The target is a thioredoxin-1-like protein (isoform X1) from the frog group Neobatrachia, possibly a single domain of it. The site is largely made of loops, together with helix ends and the C-terminal tail.

Target sequence: MAVTHVKDMEELNRHIKCPGNHLLVVTFSSPNCGPCRPVPGCLAALCEEMPDIKFVKVDVGKNDEFTKHFKLKGVPAFFFFRNGDCKYQFEGGNMGFFRKTVEEWRFKTHCS

Starting 70-residue minibinder: MIVKAVEYNNKIHTVEILKIIKKGKREYALARFASEKKPRLLIYIRYRQDDKLKKALYDKASGISYKVLQ

Computed backbone of the complex, before any changes:
């Protein structure tokens, strides 16, 4: 139900490799990022609305391990995983686009 | 009522929906899979895709969503 906060790469990898067919949405953000300001509220709302999606938030802060590994050019950045594979990613603080993208990917791997 | 579901491996399961339970903003289905004796309590999800109303059953313990076939 709640957004999961992750602080290290091992924990993040455990979420990425978790079994099931759920969509995993990983958000990279920083406390001093203006465009990141609406992200926590949007994540909380989506998490409440869509119990079948796992939302993970990563604070990149001063630790550039995440930035280098995921080749982030900026924050906020959003990565969409299913079955351990990144299916889509984008950067930018457009919460409308983010919500529409979550909705698009929510059931995309099912037959339809 | 008998409902068919599709797992992420394209496997079809026969599921009988015994009861729909509404609690707060959540709906739950008490659902019996044909291969099992005891029903499971799954999250019942209604969603719109391609202008069609669709339904899914979500098992929080396993992380598996089952699409309800029409």
């Amino acid at each position: 139900m709640a957004v999961t906060h992750v602080k290290d790469m091992e924990e993040l990898n455990r979420h990425i490799k978790c079994p099931g067919n759920h969509l995993l949405v990983v958000t990279f953000s920083s406390p001093n990022c203006g465009p990141c300001r609406p992200v926590p509220g949007c994540l909380a709302a989506l998490c409440e609305e869509m119990p079948d999606i796992k939302f993970v938030k990563v604070d990149v802060g001063k630790n550039d391990e995440f930035t280098k590994h995921f080749k982030l050019k900026g924050v906020p950045a959003f990565f969409f995983f299913r079955n351990g594979d990144c299916k889509y990613q984008f950067e930018g603080g457009n919460m409308g686009f983010f919500r529409k993208t979550v909705e698009e990917w929510r059931f995309k791997t099912h037959c339809s | 009522m008998i409902v068919k579901a599709v797992e992420y491996n394209n496997k079809i399961h026969t599921v009988e929906i015994l009861k729909i339970i509404k609690k707060g903003k959540r709906e739950y289905a008490l659902a019996r899979f044909a291969s099992e004796k005891k029903p499971r309590l799954l999250i019942y999800i209604r969603y719109r895709q391609d202008d069609k109303l669709k339904k899914a059953l979500y098992d929080k313990a396993s992380g598996i969503s089952y699409k309800v076939l029409q």

Initially, binder G63 pairs its backbone with target N21 and H22, while binder S65 and Y8 also engage N21. Binder R26, I43, I45 and Y58 cover the target's P51–D52 loop, and binder Y47 and A56 rest against target F107. All structures and effects here come from comparing predicted interfaces, not from measurement. Mutations always refer to the binder, and each variant is built on the incumbent, the best design so far.

The Y58→R variant will presumably bind far more weakly than the starting design. The tyrosine lies against target P51 and D52, and with arginine the model finds no reliable binding mode. A positive charge might seem to suit the aspartate, but the ring's fit against proline probably matters more.

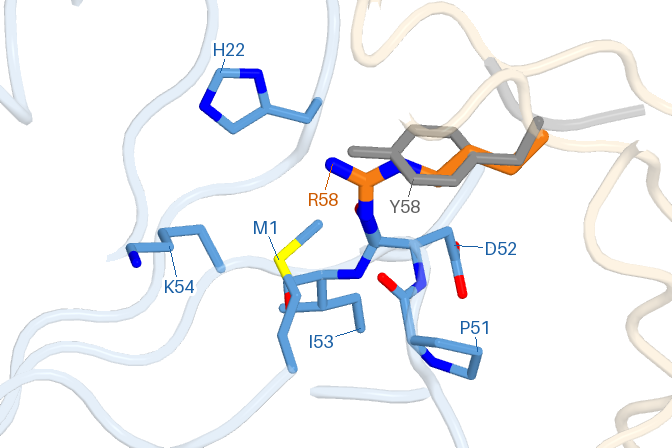
Y58→R near target P51 and D52, with the old side chain gray, the new one orange and target residues blue. Throughout, dashed lines are the polar contacts of just the one model drawn; the text counts only contacts that most of the models share.

If R26→I/K60→V/K67→N is introduced, binding is predicted to weaken. Binder R26 hydrogen-bonds to the backbone of target E48 and leans on P51, whereas the lysines only graze the target. Isoleucine cannot make that bond, a plausible cost, though the variant's placement is uncertain and the mutations cannot be separated.

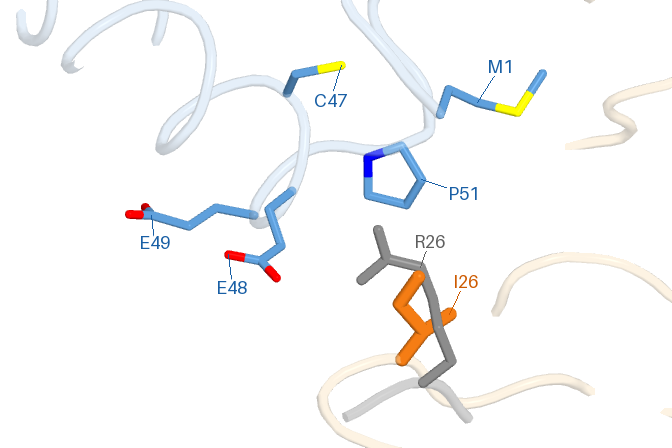
R26→I beside target E48, E49 and P51.

After N10→I, the binder is expected to show a large loss in affinity. The asparagine merely brushes target C111, so contacts do not explain why the complex becomes ill-defined. A β-branched residue may suit the local backbone poorly.

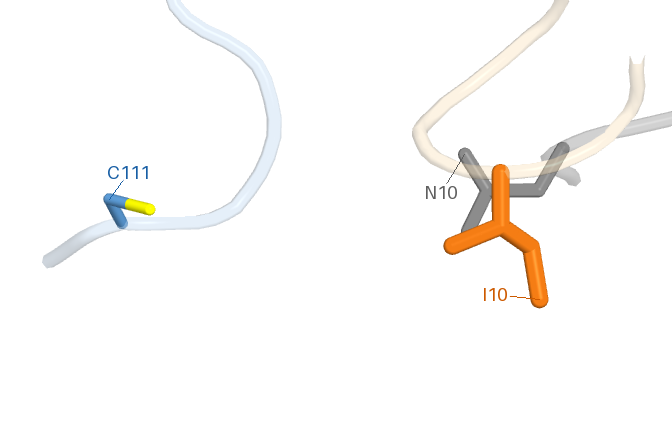
N10→I beside target C111.

The binder with I45→Y/K54→T/K67→N should, by prediction, bind far less avidly than the incumbent. Binder I45 sits against target D52, while binder K54 and K67 make little or no contact. A bulky tyrosine could crowd the interface, but with three changes and no dependable structure, that remains a guess.

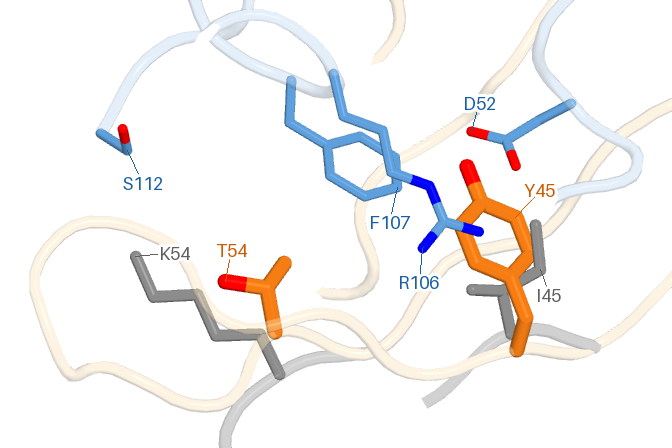
I45→Y and K54→T laid onto the earlier design's pose, near target D52, R106 and F107.

The K67→R variant is predicted to bind on par with the incumbent. Arginine settles against target F107, which lysine only skims, and binder Y8 picks up target T109. These additions bring no evident benefit, and the mutation is not kept.

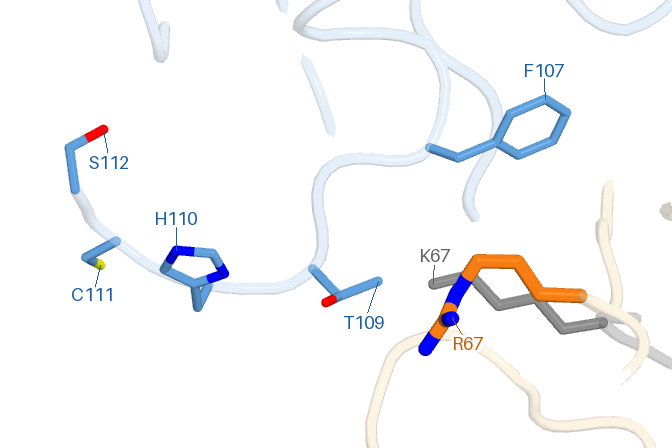
K67→R with target F107, T109 and H110.

With Y8→F/Y47→W/K67→R, modelled binding weakens. The binder's tyrosines meet target N21 and F107, respectively, and the variant has no well-defined placement. Since K67→R alone is neutral, suspicion falls on the lost hydroxyl at 8 or the larger ring at 47.

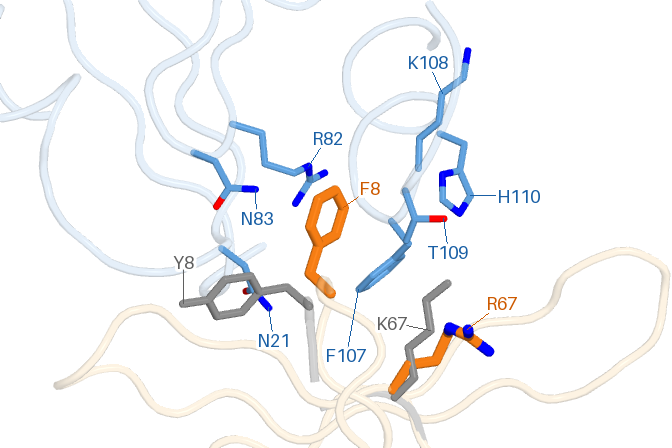
Y8→F and K67→R near target N21, R82 and F107.

After E7→N/R40→K/G63→R, the binder shows a gain in predicted affinity and becomes the incumbent. Binder R63 keeps the backbone pairing with target N21 and H22, lies along C18 and H22, and hydrogen-bonds to the P19 backbone. Binder N7 just reaches target N21, and position 40 stays out of contact. Arginine's long aliphatic stem and polar tip make it the likeliest contributor, although no variant isolates it.

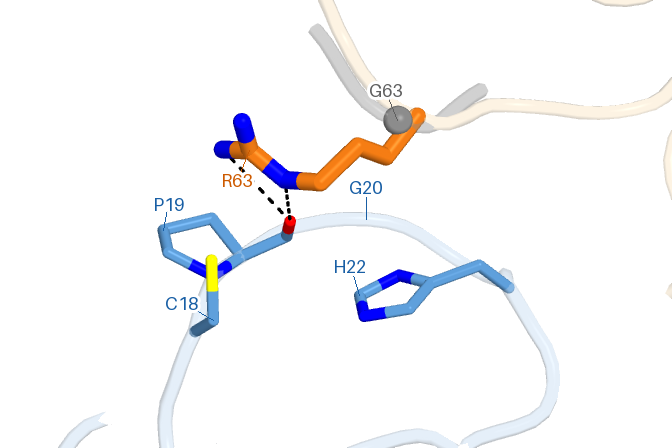
G63→R beside target C18, P19, G20 and H22.

The binder with I45→G/R63→G/S65→Y is expected to bind far less avidly. The glycines remove side chains that meet target D52 and the C18–H22 loop, while tyrosine adds bulk where serine's backbone bonds to target N21. Any of these could account for the lack of a convincing complex.

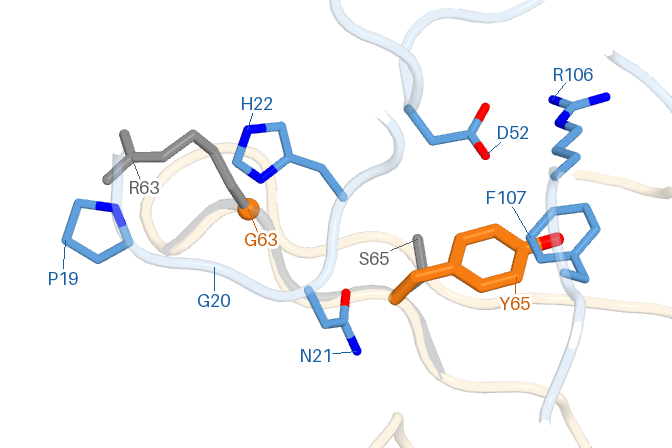
R63→G and S65→Y laid onto the earlier design's pose, near target N21, H22 and F107.

The I45→G/R63→G/S65→A variant will presumably also bind far more weakly than the incumbent. It too lacks a trustworthy pose, despite the small residue at 65. Tyrosine's bulk is therefore not the whole explanation, which points to the shared glycines or the loss of serine itself.

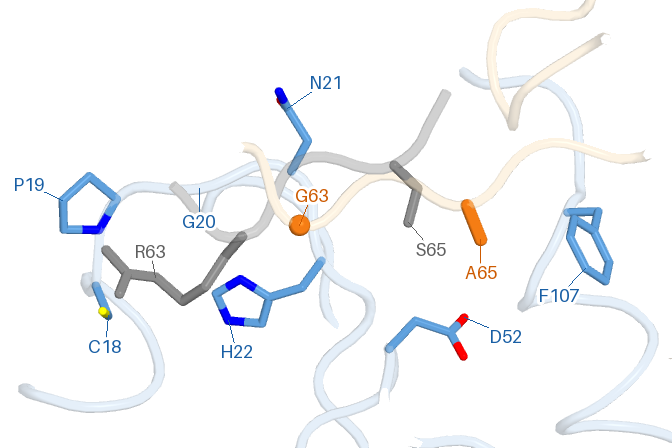
R63→G and S65→A near target C18, N21, H22 and F107.

If K38→E is introduced, computed binding stays about the same. Neither side chain makes a lasting target contact from this binder loop, which probably explains why charge reversal is tolerated. The incumbent keeps its lysine.

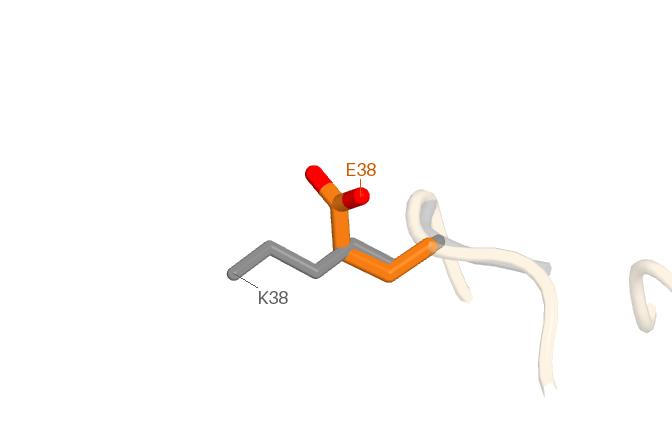
K38→E, with no target residue close enough to draw.

After Y8→L, the binder shows a large gain in predicted affinity, and the mutation is carried forward. In the incumbent, tyrosine contacts target N21, R82 and T109. Leucine keeps N21, trades the others for target F107, and pairs its backbone with target H110. Binder S65 now meets F107 too. The compact aliphatic side chain seems to fit beside that phenyl ring while letting the target's tail approach the binder backbone.

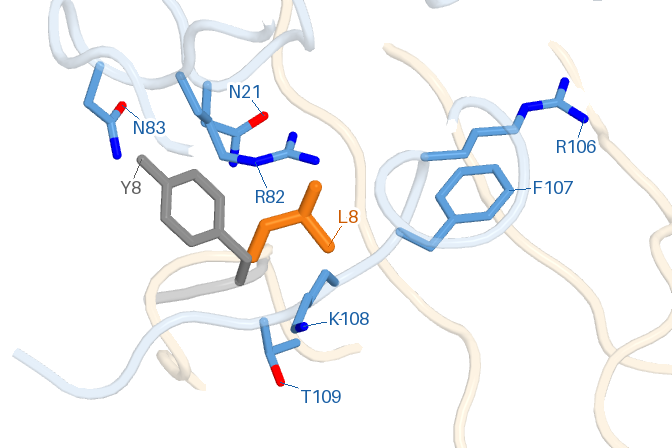
Y8→L among target N21, R82, F107 and T109.

The binder with Y58→F is expected to bind about as avidly as the incumbent, which stays unchanged. Phenylalanine preserves the contacts with target P51 and D52. Taken with the arginine result, this suggests that the ring matters and the hydroxyl is dispensable.

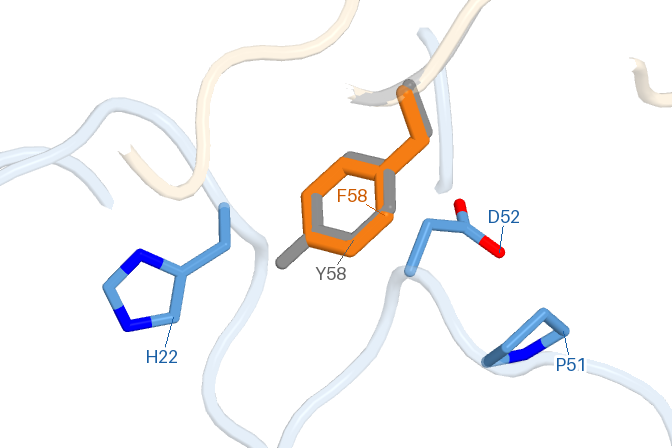
Y58→F beside target H22, P51 and D52.

The N9→H variant is predicted to bind far more weakly. Binder N9 hydrogen-bonds to target N83, and with histidine the binder can no longer be placed reliably. Imidazole can form hydrogen bonds too, but perhaps not with the geometry of the smaller amide.

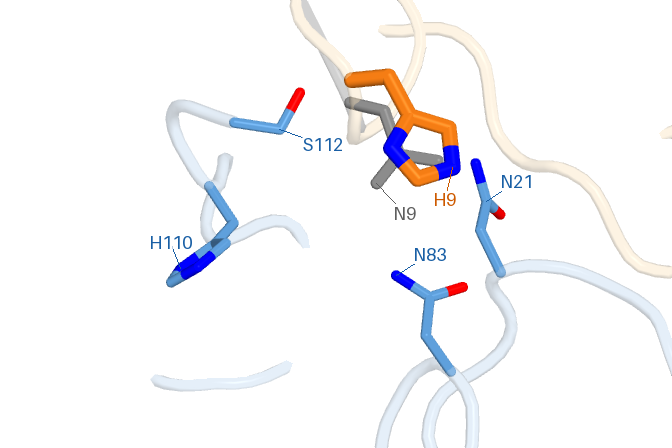
N9→H laid onto the earlier design's pose, near target N21, N83 and H110.

If N10→G is introduced, modelled binding improves, giving a new incumbent. Asparagine only grazes target T109, H110 and C111, and glycine holds no contact, but binder N7 gains a hydrogen bond to target N21. Glycine's backbone freedom may let the adjoining loop settle, which would also fit the poor showing of the more constrained isoleucine.

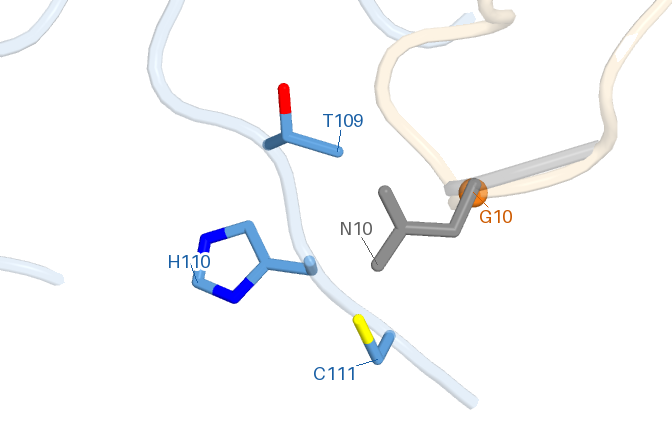
N10→G near target T109, H110 and C111.

After L8→I/A56→G/I64→T, the binder shows a large loss in computed affinity. Isoleucine retains leucine's contacts and adds target R82 and T109, and threonine still meets target N21. However, binder G56 scarcely reaches target F107, which alanine rested against, and binder S65 and K67 lose it altogether. Looser packing around that ring is the likely cost, though no single mutation can be blamed.

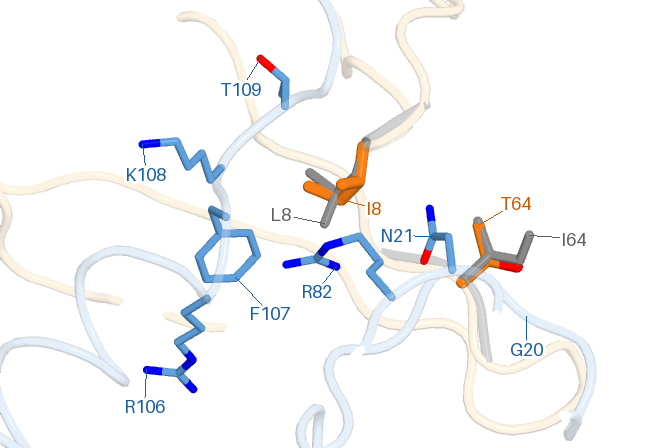
L8→I and I64→T near target N21, R82, F107 and T109.

The binder with V6→S/G10→E/I43→M is expected to bind less avidly than the incumbent. Methionine still meets target P51, serine gives up valine's marginal touch on target T109, and glutamate finds no partner. Elsewhere, binder N9 loses its bond to target N83, binder Y58 leaves target P51, and binder N7 now bonds to target N21 through its backbone. Replacing glycine may unsettle the loop, and methionine may displace the tyrosine, but neither effect is isolated.

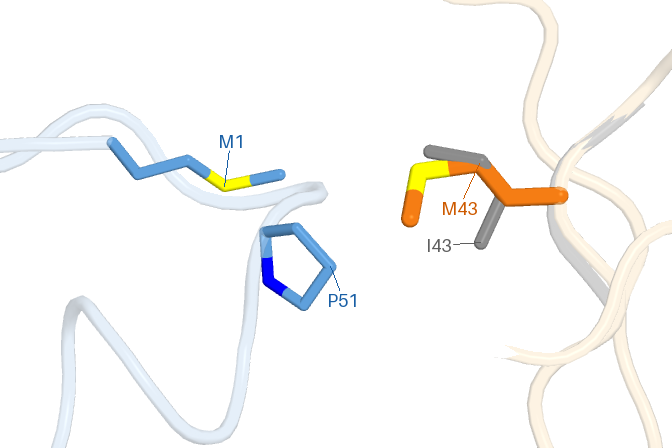
I43→M beside target M1 and P51.

The best design overall carries E7→N/Y8→L/N10→G/R40→K/G63→R. Its interface is confidently modelled, and it is predicted to bind far more strongly than the start.

Final sequence: MIVKAVNLNGKIHTVEILKIIKKGKREYALARFASEKKPKLLIYIRYRQDDKLKKALYDKASRISYKVLQ

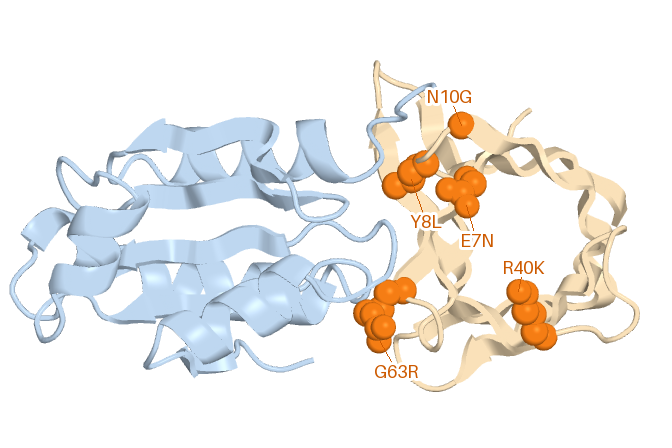
The whole final complex, with the target pale blue, the binder pale orange and side chains that differ from the start as orange spheres.

The predictions favor a binder that holds three patches together. Target F107 is best enclosed by binder L8, I45, Y47, A56, S65 and K67, with leucine at 8 giving the clearest single gain. The target's C18–H22 loop takes backbone hydrogen bonds from binder positions 63 and 65, and apparently suits a long arginine at 63 and an amide at 7. Target P51 and D52 favor an aromatic ring at binder 58, supported by I43 and I45, while binder K25 forms a salt bridge with target E48 and binder R26 bonds to its backbone. Next to the binder's L8, the preference is for asparagine at 9, reaching target N83, and glycine at 10.

The predictions argue against arginine at binder 58, histidine at 9, isoleucine at 10, and combinations that strip side chains from 45, 56 or 63. Extra contacts alone are a poor guide, especially when they come with looser packing around target F107.